Mutating a nanobody against a RelE/ParE family toxin

The surface covered by this nanobody is a patch of aliphatic and aromatic side chains, presented by strands and a neighbouring helix, with charged residues nearby. It belongs to a type II toxin-antitoxin system RelE/ParE family toxin from the Bacteroidota/Chlorobiota group.

The target sequence, which may be one domain of the protein: MKHVGVDQYWQRHDRLSPAIRKLVEHNFSVIKEYPNHPLLRLKKIDGIWSMRIGSRHRALAIEDGDTIIWFWIGTYRQYLKFIH

The starting nanobody: QVQLQESGGGLVQPGGSLRLSCAASGFTSSFKAMGWFRQAPGKEREFVAASSKDGGTTNYADSVKGRFTISTDNAKNTVYLQMNSLNSGDTAVYYCAARPGSSYSFSLEEFYIYWGQGTQVTVSS

Backbone model:
Amino acid sequence: MKHVGVDQYWQRHDRLSPAIRKLVEHNFSVIKEYPNHPLLRLKKIDGIWSMRIGSRHRALAIEDGDTIIWFWIGTYRQYLKFIH
Amino acid sequence: QVQLQESGGGLVQPGGSLRLSCAASGFTSSFKAMGWFRQAPGKEREFVAASSKDGGTTNYADSVKGRFTISTDNAKNTVYLQMNSLNSGDTAVYYCAARPGSSYSFSLEEFYIYWGQGTQVTVSS
């Protein structure tokens, strides 16, 4: 399973605090080795995956064949606007 | 990989009409909606209209309601924007975009993953 981020994902990612970016790095190392790890709290709604990043952030992705495309990262409050 | 190609832009007099088209290739089942955004010189890009892939849900910016109509041809992965009663405020580069999910606000630019290169629409007297 290949993971890629689109430009808008990286733009948002790079504006996160160093602490949150470290959590992102950790979670991606976990998902690449243990894709079903329960602490990732992966959910899929309307074809969109969400991954928990600490208590207050989420990252969003879609599947395209064997590739996971990460297109958004932000706060949980911003994520709620996406799903509601 | 998804590619979007716009067509139909041009120069038109006030009160005139144009029809924009956007054809998508490489589309995956994850993409549920397509939309149009526009950007005038010196302004931020703004939402114009979007439609679910099946045409069942549409949304319009208030500034274009009643004048613009979005439609889809799902078999061709194509979205159309019929623009009537054009005025100088409609002058902009128009971008086609595609997004996953169709159950949420279509105006949120951050959820559109793929973008066309844009087509210029100029309304001048």

Every structure here, and every gain, loss or lack of change, is a computed estimate and not a measurement. Numbering runs sequentially along each chain and follows no antibody scheme. All mutations are in the nanobody, whose binding loops are CDR1, CDR2 and CDR3. Each variant is made from and compared with the parent sequence, meaning the best design so far, and only a variant that scores above the parent replaces it.

What does F31Y, which adds a hydroxyl to a ring in CDR1, do?

Result: Predicted affinity falls. F31 rests against the target's I62, a nonpolar pairing that a hydroxyl may disturb. The variant cannot be placed reliably on the target, so that explanation is only an inference.

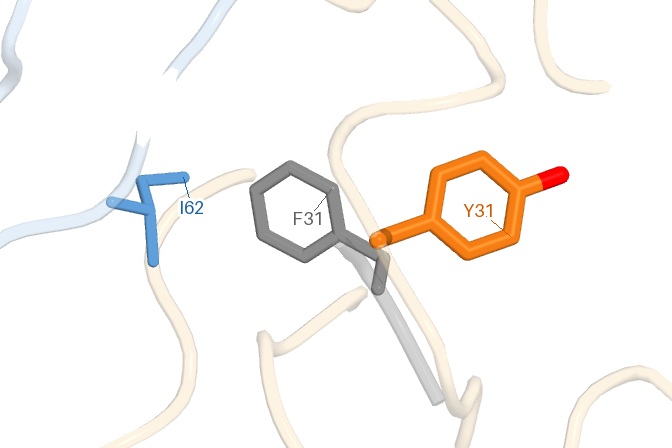
F31Y beside target I62, with the old side chain gray, the new one orange and the target blue. Only one of the repeated predictions is pictured each time, with dashes for its possible hydrogen bonds; the text follows the consensus of the predictions, so the two can differ.

How does Y112L in CDR3 fare?

Result: The variant scores far below the parent sequence. Y112 only grazes the target's Q8, and with leucine no dependable binding arrangement emerges. So slight a contact does not explain the loss; the tyrosine may instead help hold CDR3 in shape.

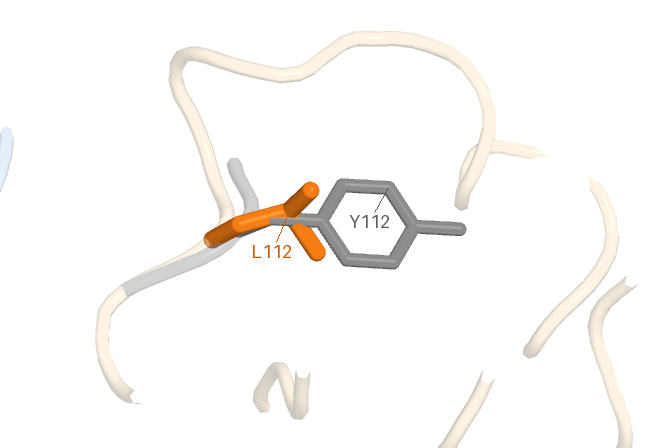
Y112L, with no target residue close enough to be drawn.

What follows when Y104W enlarges a ring in CDR3?

Result: Predicted affinity is essentially unchanged, and tyrosine stays. Y104 lies against the target's F82 and I83. Tryptophan keeps both and also reaches target I48, but the extra nonpolar contact brings no evident benefit.

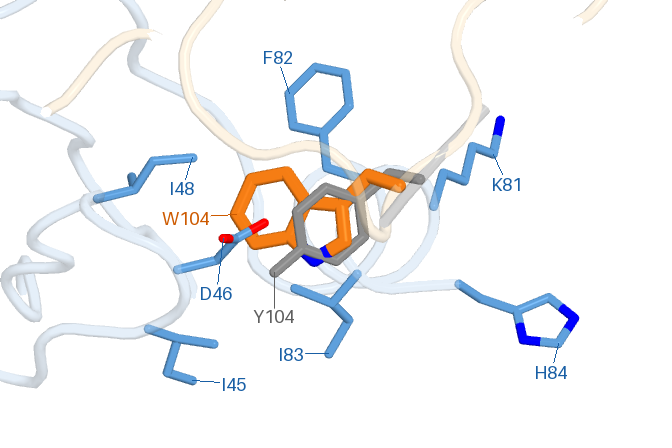
Y104W with target residues including I48, F82 and I83.

What is the effect of S102G/Y104F/E110Y/F111W, all in CDR3?

Result: This variant is predicted to bind more weakly. In the parent, S102 makes a backbone hydrogen bond to target D46, Y104 meets target F82 and I83, E110 forms a salt bridge with target R12, and F111 nestles among target L60, F71 and F82. The new complex is too uncertain to show what survives, and no single mutation can be blamed.

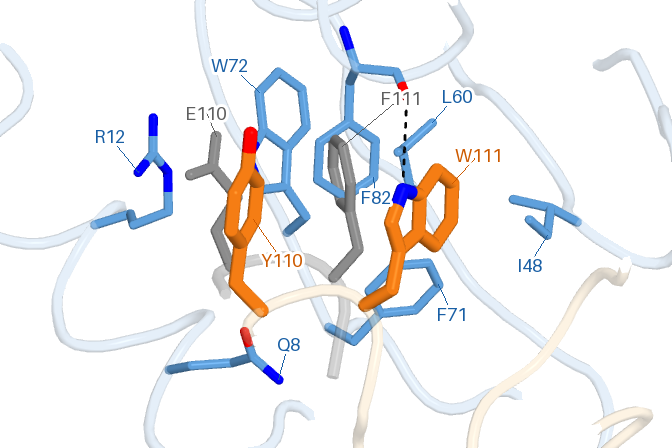
E110Y and F111W near target R12, L60, F71, W72 and F82.

What happens when E110S removes a negative charge from CDR3?

Result: It scores level with the parent and is not kept. Serine retains the backbone hydrogen bond to target Q8, but gives up the salt bridge with R12 and the contact with W72. A new hydrogen bond from nanobody Y114 to target D64 may compensate, or the salt bridge may be worth little here.

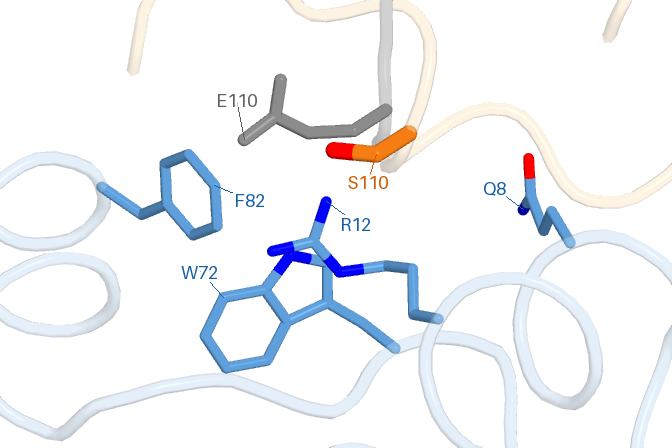
E110S with target Q8, R12, W72 and F82.

How does F31V/S103R/Y104W/Y112H, spanning CDR1 and CDR3, compare?

Result: It scores below the parent. The side chain facing target I62 shrinks, and residues that lightly touch target D46 and Q8 are replaced, with no trustworthy placement to show the new contacts. Y104W was neutral alone, which casts suspicion on the others without singling one out.

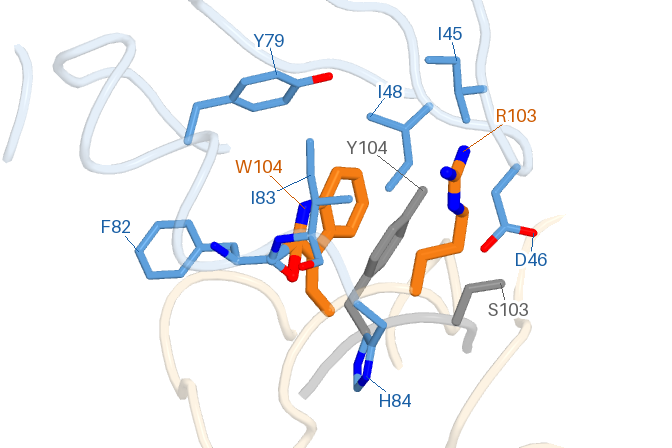
Y104W and S103R near target D46, I48, F82 and I83.

What does T28K, a new positive charge in CDR1, change?

Result: Predicted affinity holds steady, so threonine remains. Both side chains sit against the target's D64. Lysine could in principle pair with that carboxylate, but no salt bridge appears in the model.

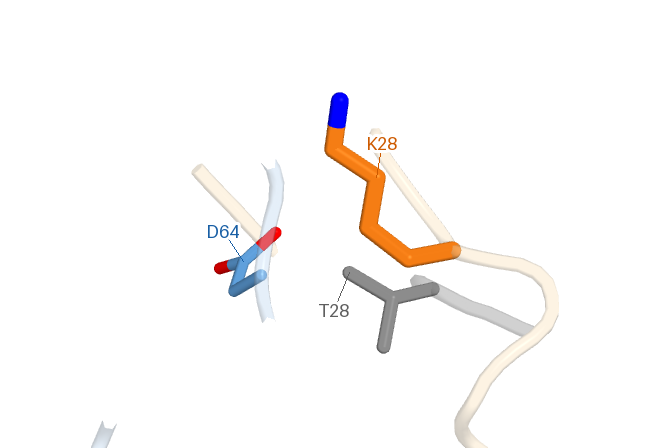
T28K beside target D64.

How does E110Q, exchanging the CDR3 acid for its amide, fare?

Result: The variant is predicted to bind about as tightly as the parent, which stays in place. Glutamine loses the links to target Q8 and R12 and lies against target W72 and F82. Together with E110S, this suggests that the charge is dispensable in this background.

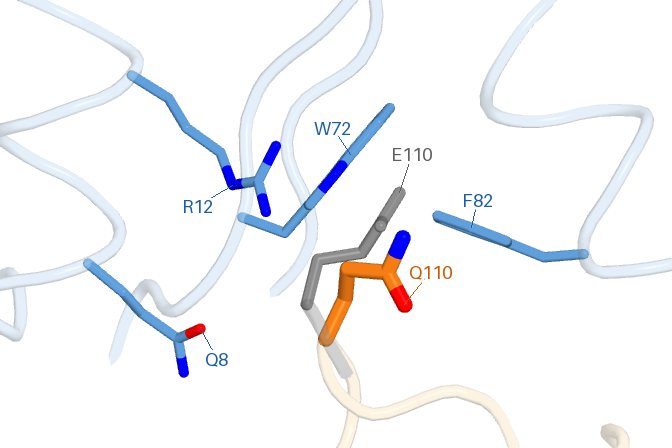
E110Q with target Q8, R12, W72 and F82.

What comes of F111M in CDR3?

Result: Predicted affinity rises, and this variant becomes the parent sequence. Phenylalanine touched the target's L60, F71 and F82, while methionine keeps only F71 and F82. Its flexible, nonpolar chain may settle more easily against those rings in this version of the loop, though the contacts alone do not explain the gain.

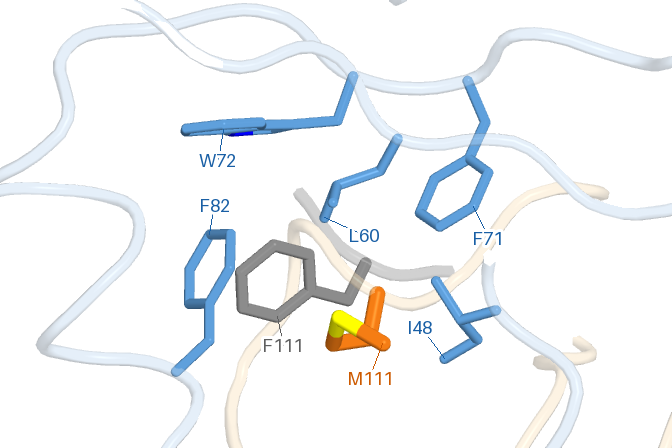
F111M among target I48, L60, F71, W72 and F82.

What does Y114S do at the end of CDR3?

Result: It is predicted to bind more weakly. Y114 only brushes the target's I69, and serine makes no lasting contact. Nanobody T28 also loses touch with target D64, so the ring may influence how the loops are seated.

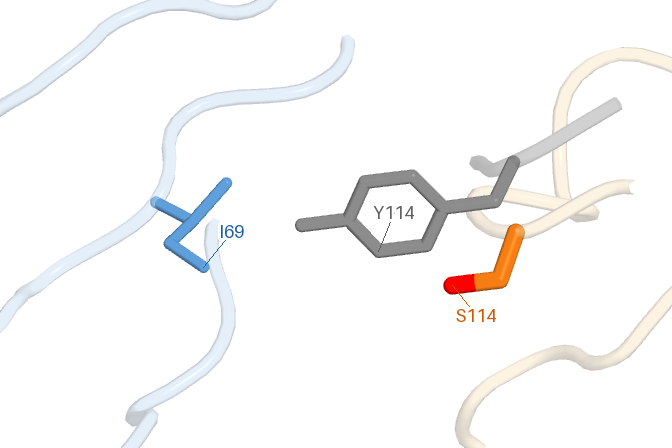
Y114S beside target I69.

Where does S30G/G101L/L108I/Y112H stand against the parent?

Result: Predicted affinity falls sharply. In the parent, S30 of CDR1 hydrogen bonds to the backbone of target E63. In CDR3, G101 skims target D46 and I48, L108 leans on target F82, and Y112 grazes target Q8. The variant finds no convincing seat on the target, and the effects of its mutations cannot be separated.

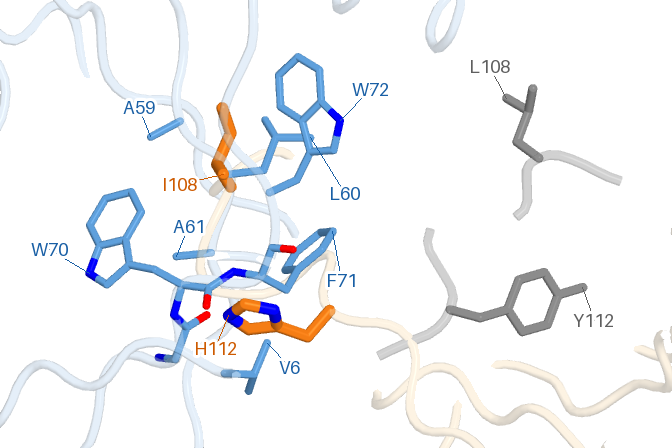
L108I and Y112H, with the variant laid onto the earlier design's pose, near target L60, I69, F71 and W72.

What about M34V/K53R/Y104K/I113V, which alters all three loops?

Result: The variant scores above the parent, and all four mutations are carried forward. Positions 34 and 53 have no stable target contact before or after. K104 gives up the tyrosine's contacts with target I48, F82 and I83, while V113 keeps target F71 and leaves I62.

Elsewhere, nanobody Q1 and Y112 gain backbone hydrogen bonds to target D64 and Q8 respectively, and S102 gains a hydrogen bond to target D46. Nanobody T28, S30 and S103 lose their links to target D64, E63 and D46. The benefit may come from this rearrangement, but no one mutation can take the credit.

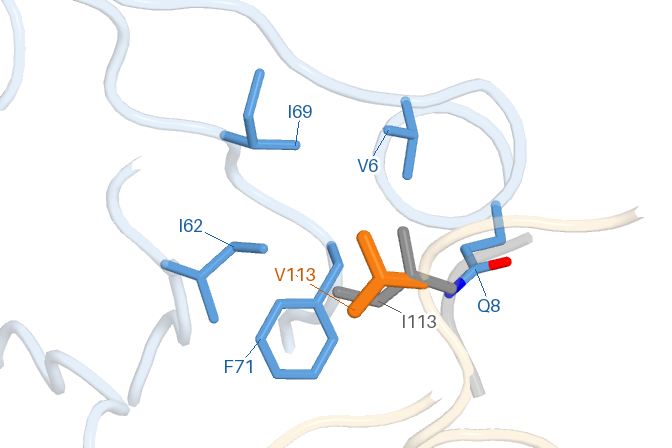
I113V near target I62, I69 and F71.

How does K32Y/E110Q/M111V/Y112F turn out?

Result: It is predicted to bind much more weakly. The nanobody shifts on the target. Q110 lacks the salt bridge to target R12, V111 trades target F82 for I48, F112 loses the backbone bond to target Q8, and Y32 in CDR1 makes no consistent contact. Nanobody F31 and P100 also come away from target I62 and I48 respectively. E110Q was tolerated alone in an earlier parent, so the other mutations or the combination may be responsible.

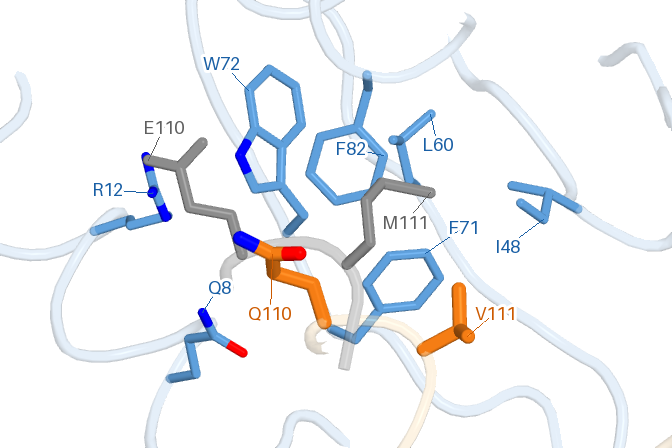
E110Q and M111V near target R12, I48, F71, W72 and F82.

What does G101R/S102T/E110Y/Y112F do within CDR3?

Result: This combination scores far below the parent. It replaces residues that hydrogen bond to target D46 and Q8 and pair with target R12, and puts a long side chain where glycine had none. Crowding at 101 is one possible cause, but the modelled complex is too uncertain to tell.

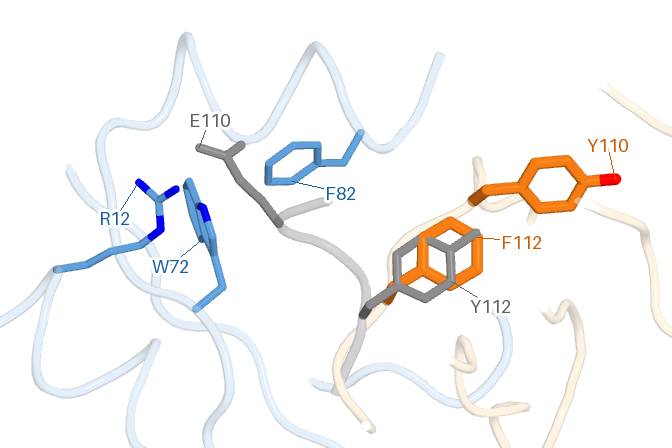
E110Y and Y112F, with the variant laid onto the earlier design's pose, near target R12, W72 and F82.

What is the effect of P100S in CDR3?

Result: Predicted affinity falls steeply. Proline fits against the target's I48, I62 and F71, whereas serine only skims D46, G47, I48 and I62. The salt bridge from nanobody E110 to target R12 and the bond from Q1 to target D64 disappear, although S30 regains its bond to target E63. Proline probably supplies both a nonpolar surface and a stiff backbone, and serine offers neither.

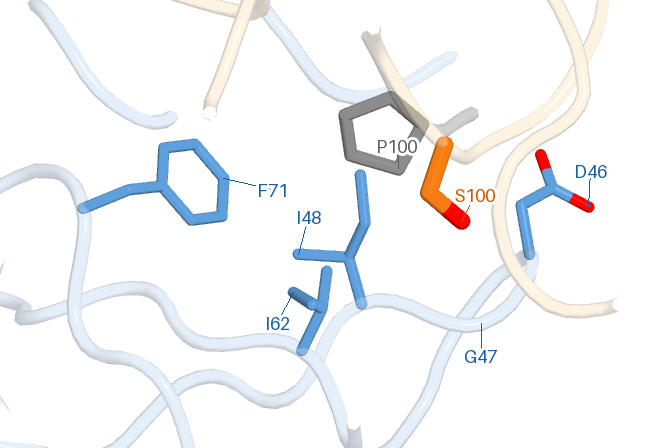
P100S with target D46, G47, I48, I62 and F71.

How does G101Y, at the next position, fare?

Result: The variant is predicted to bind far more weakly. Glycine just reaches the target's D46 and I48, and with tyrosine the nanobody has no reliable placement. The loop may need glycine's small size or backbone freedom, which would also fit the losses in the combinations containing G101L and G101R.

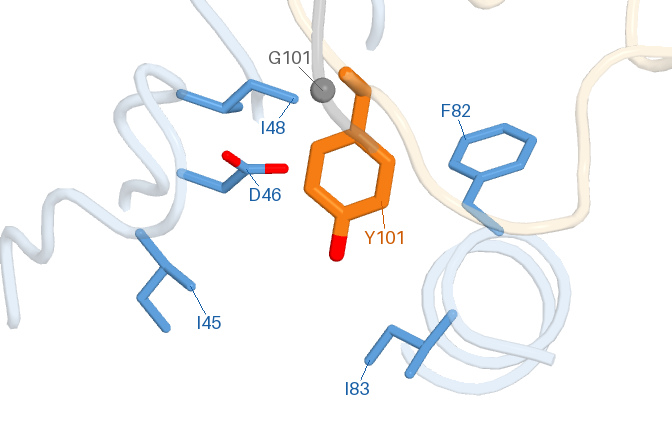
G101Y near target D46, I48, F82 and I83.

What happens when M111F returns this CDR3 position to its starting residue?

Result: It is predicted to bind more tightly and becomes the parent sequence. Methionine touched target F71 and F82; the ring now meets target L60, W72, K81 and F82. Nanobody R99 and P100 gain contact with target F82, and K104 forms a backbone-to-backbone hydrogen bond with target H84. Meanwhile S102 lets go of target D46, and L108 of target F82. Since the opposite swap helped earlier, the preference at 111 appears to depend on the four mutations adopted in between.

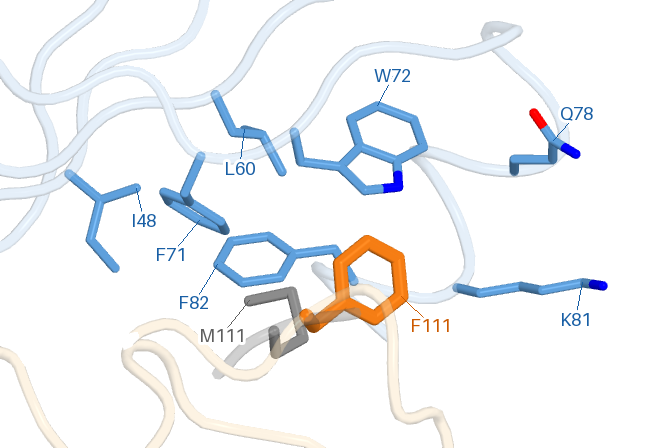
M111F among target L60, F71, W72, K81 and F82.

What does K32R, one basic residue for another in CDR1, do?

Result: It scores below the parent. Lysine and arginine both form a salt bridge with the target's D46, so the contacts do not account for the difference.

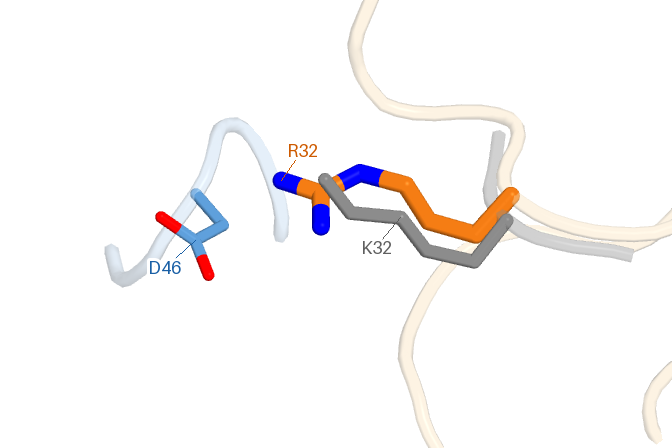
K32R beside target D46.

How does F31I in CDR1 compare?

Result: Predicted affinity is about the same, and phenylalanine is retained. Isoleucine also rests on target I62, suggesting that a sizeable nonpolar side chain can serve without a ring. Nanobody V113 gains contact with target I62, and Y114 with target D64 and I69, to no net advantage.

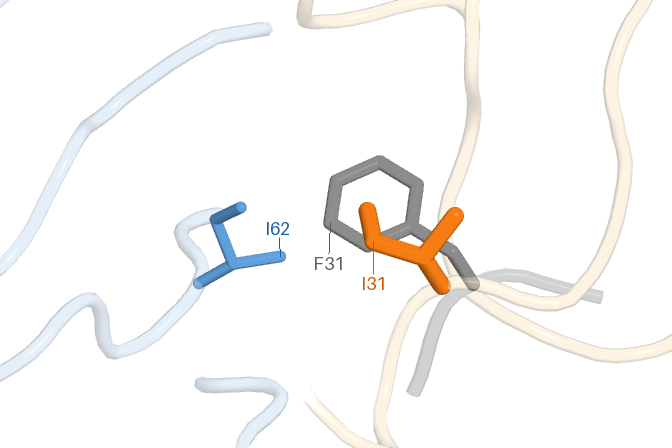
F31I beside target I62.

The best design overall carries M34V/K53R/Y104K/I113V, with position 111 back at phenylalanine. It scores far above the starting nanobody, and its interface is predicted with confidence.

Its sequence: QVQLQESGGGLVQPGGSLRLSCAASGFTSSFKAVGWFRQAPGKEREFVAASSRDGGTTNYADSVKGRFTISTDNAKNTVYLQMNSLNSGDTAVYYCAARPGSSKSFSLEEFYVYWGQGTQVTVSS

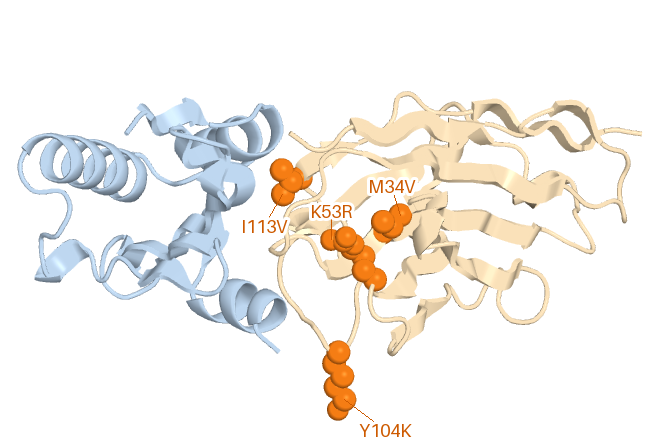
The final complex, with the target pale blue, the nanobody pale orange and side chains that differ from the start as orange spheres.

The predictions favor a binder that covers the target's nonpolar patch with CDR3. Proline at 100 lies against target I48, I62, F71 and F82. Position 111 calls for a large nonpolar side chain, with phenylalanine preferred to methionine in the final background. V113 on target F71 and a hydrophobic residue at 31, phenylalanine or isoleucine, on target I62 extend the cover.

Polar contacts surround this core. Lysine is favored over arginine at 32, opposite target D46. E110 pairs with target R12 and hydrogen bonds to target W72, although serine and glutamine were tolerated there in the starting design. Position 104 need not be aromatic, and as lysine it binds target H84 through its backbone.

The predictions also favor keeping glycine at 101 and tyrosine at 112 and 114, however modest their contacts first appear. The changes to avoid are bulk at 101, serine at 100 or 114, leucine at 112 and tyrosine at 31.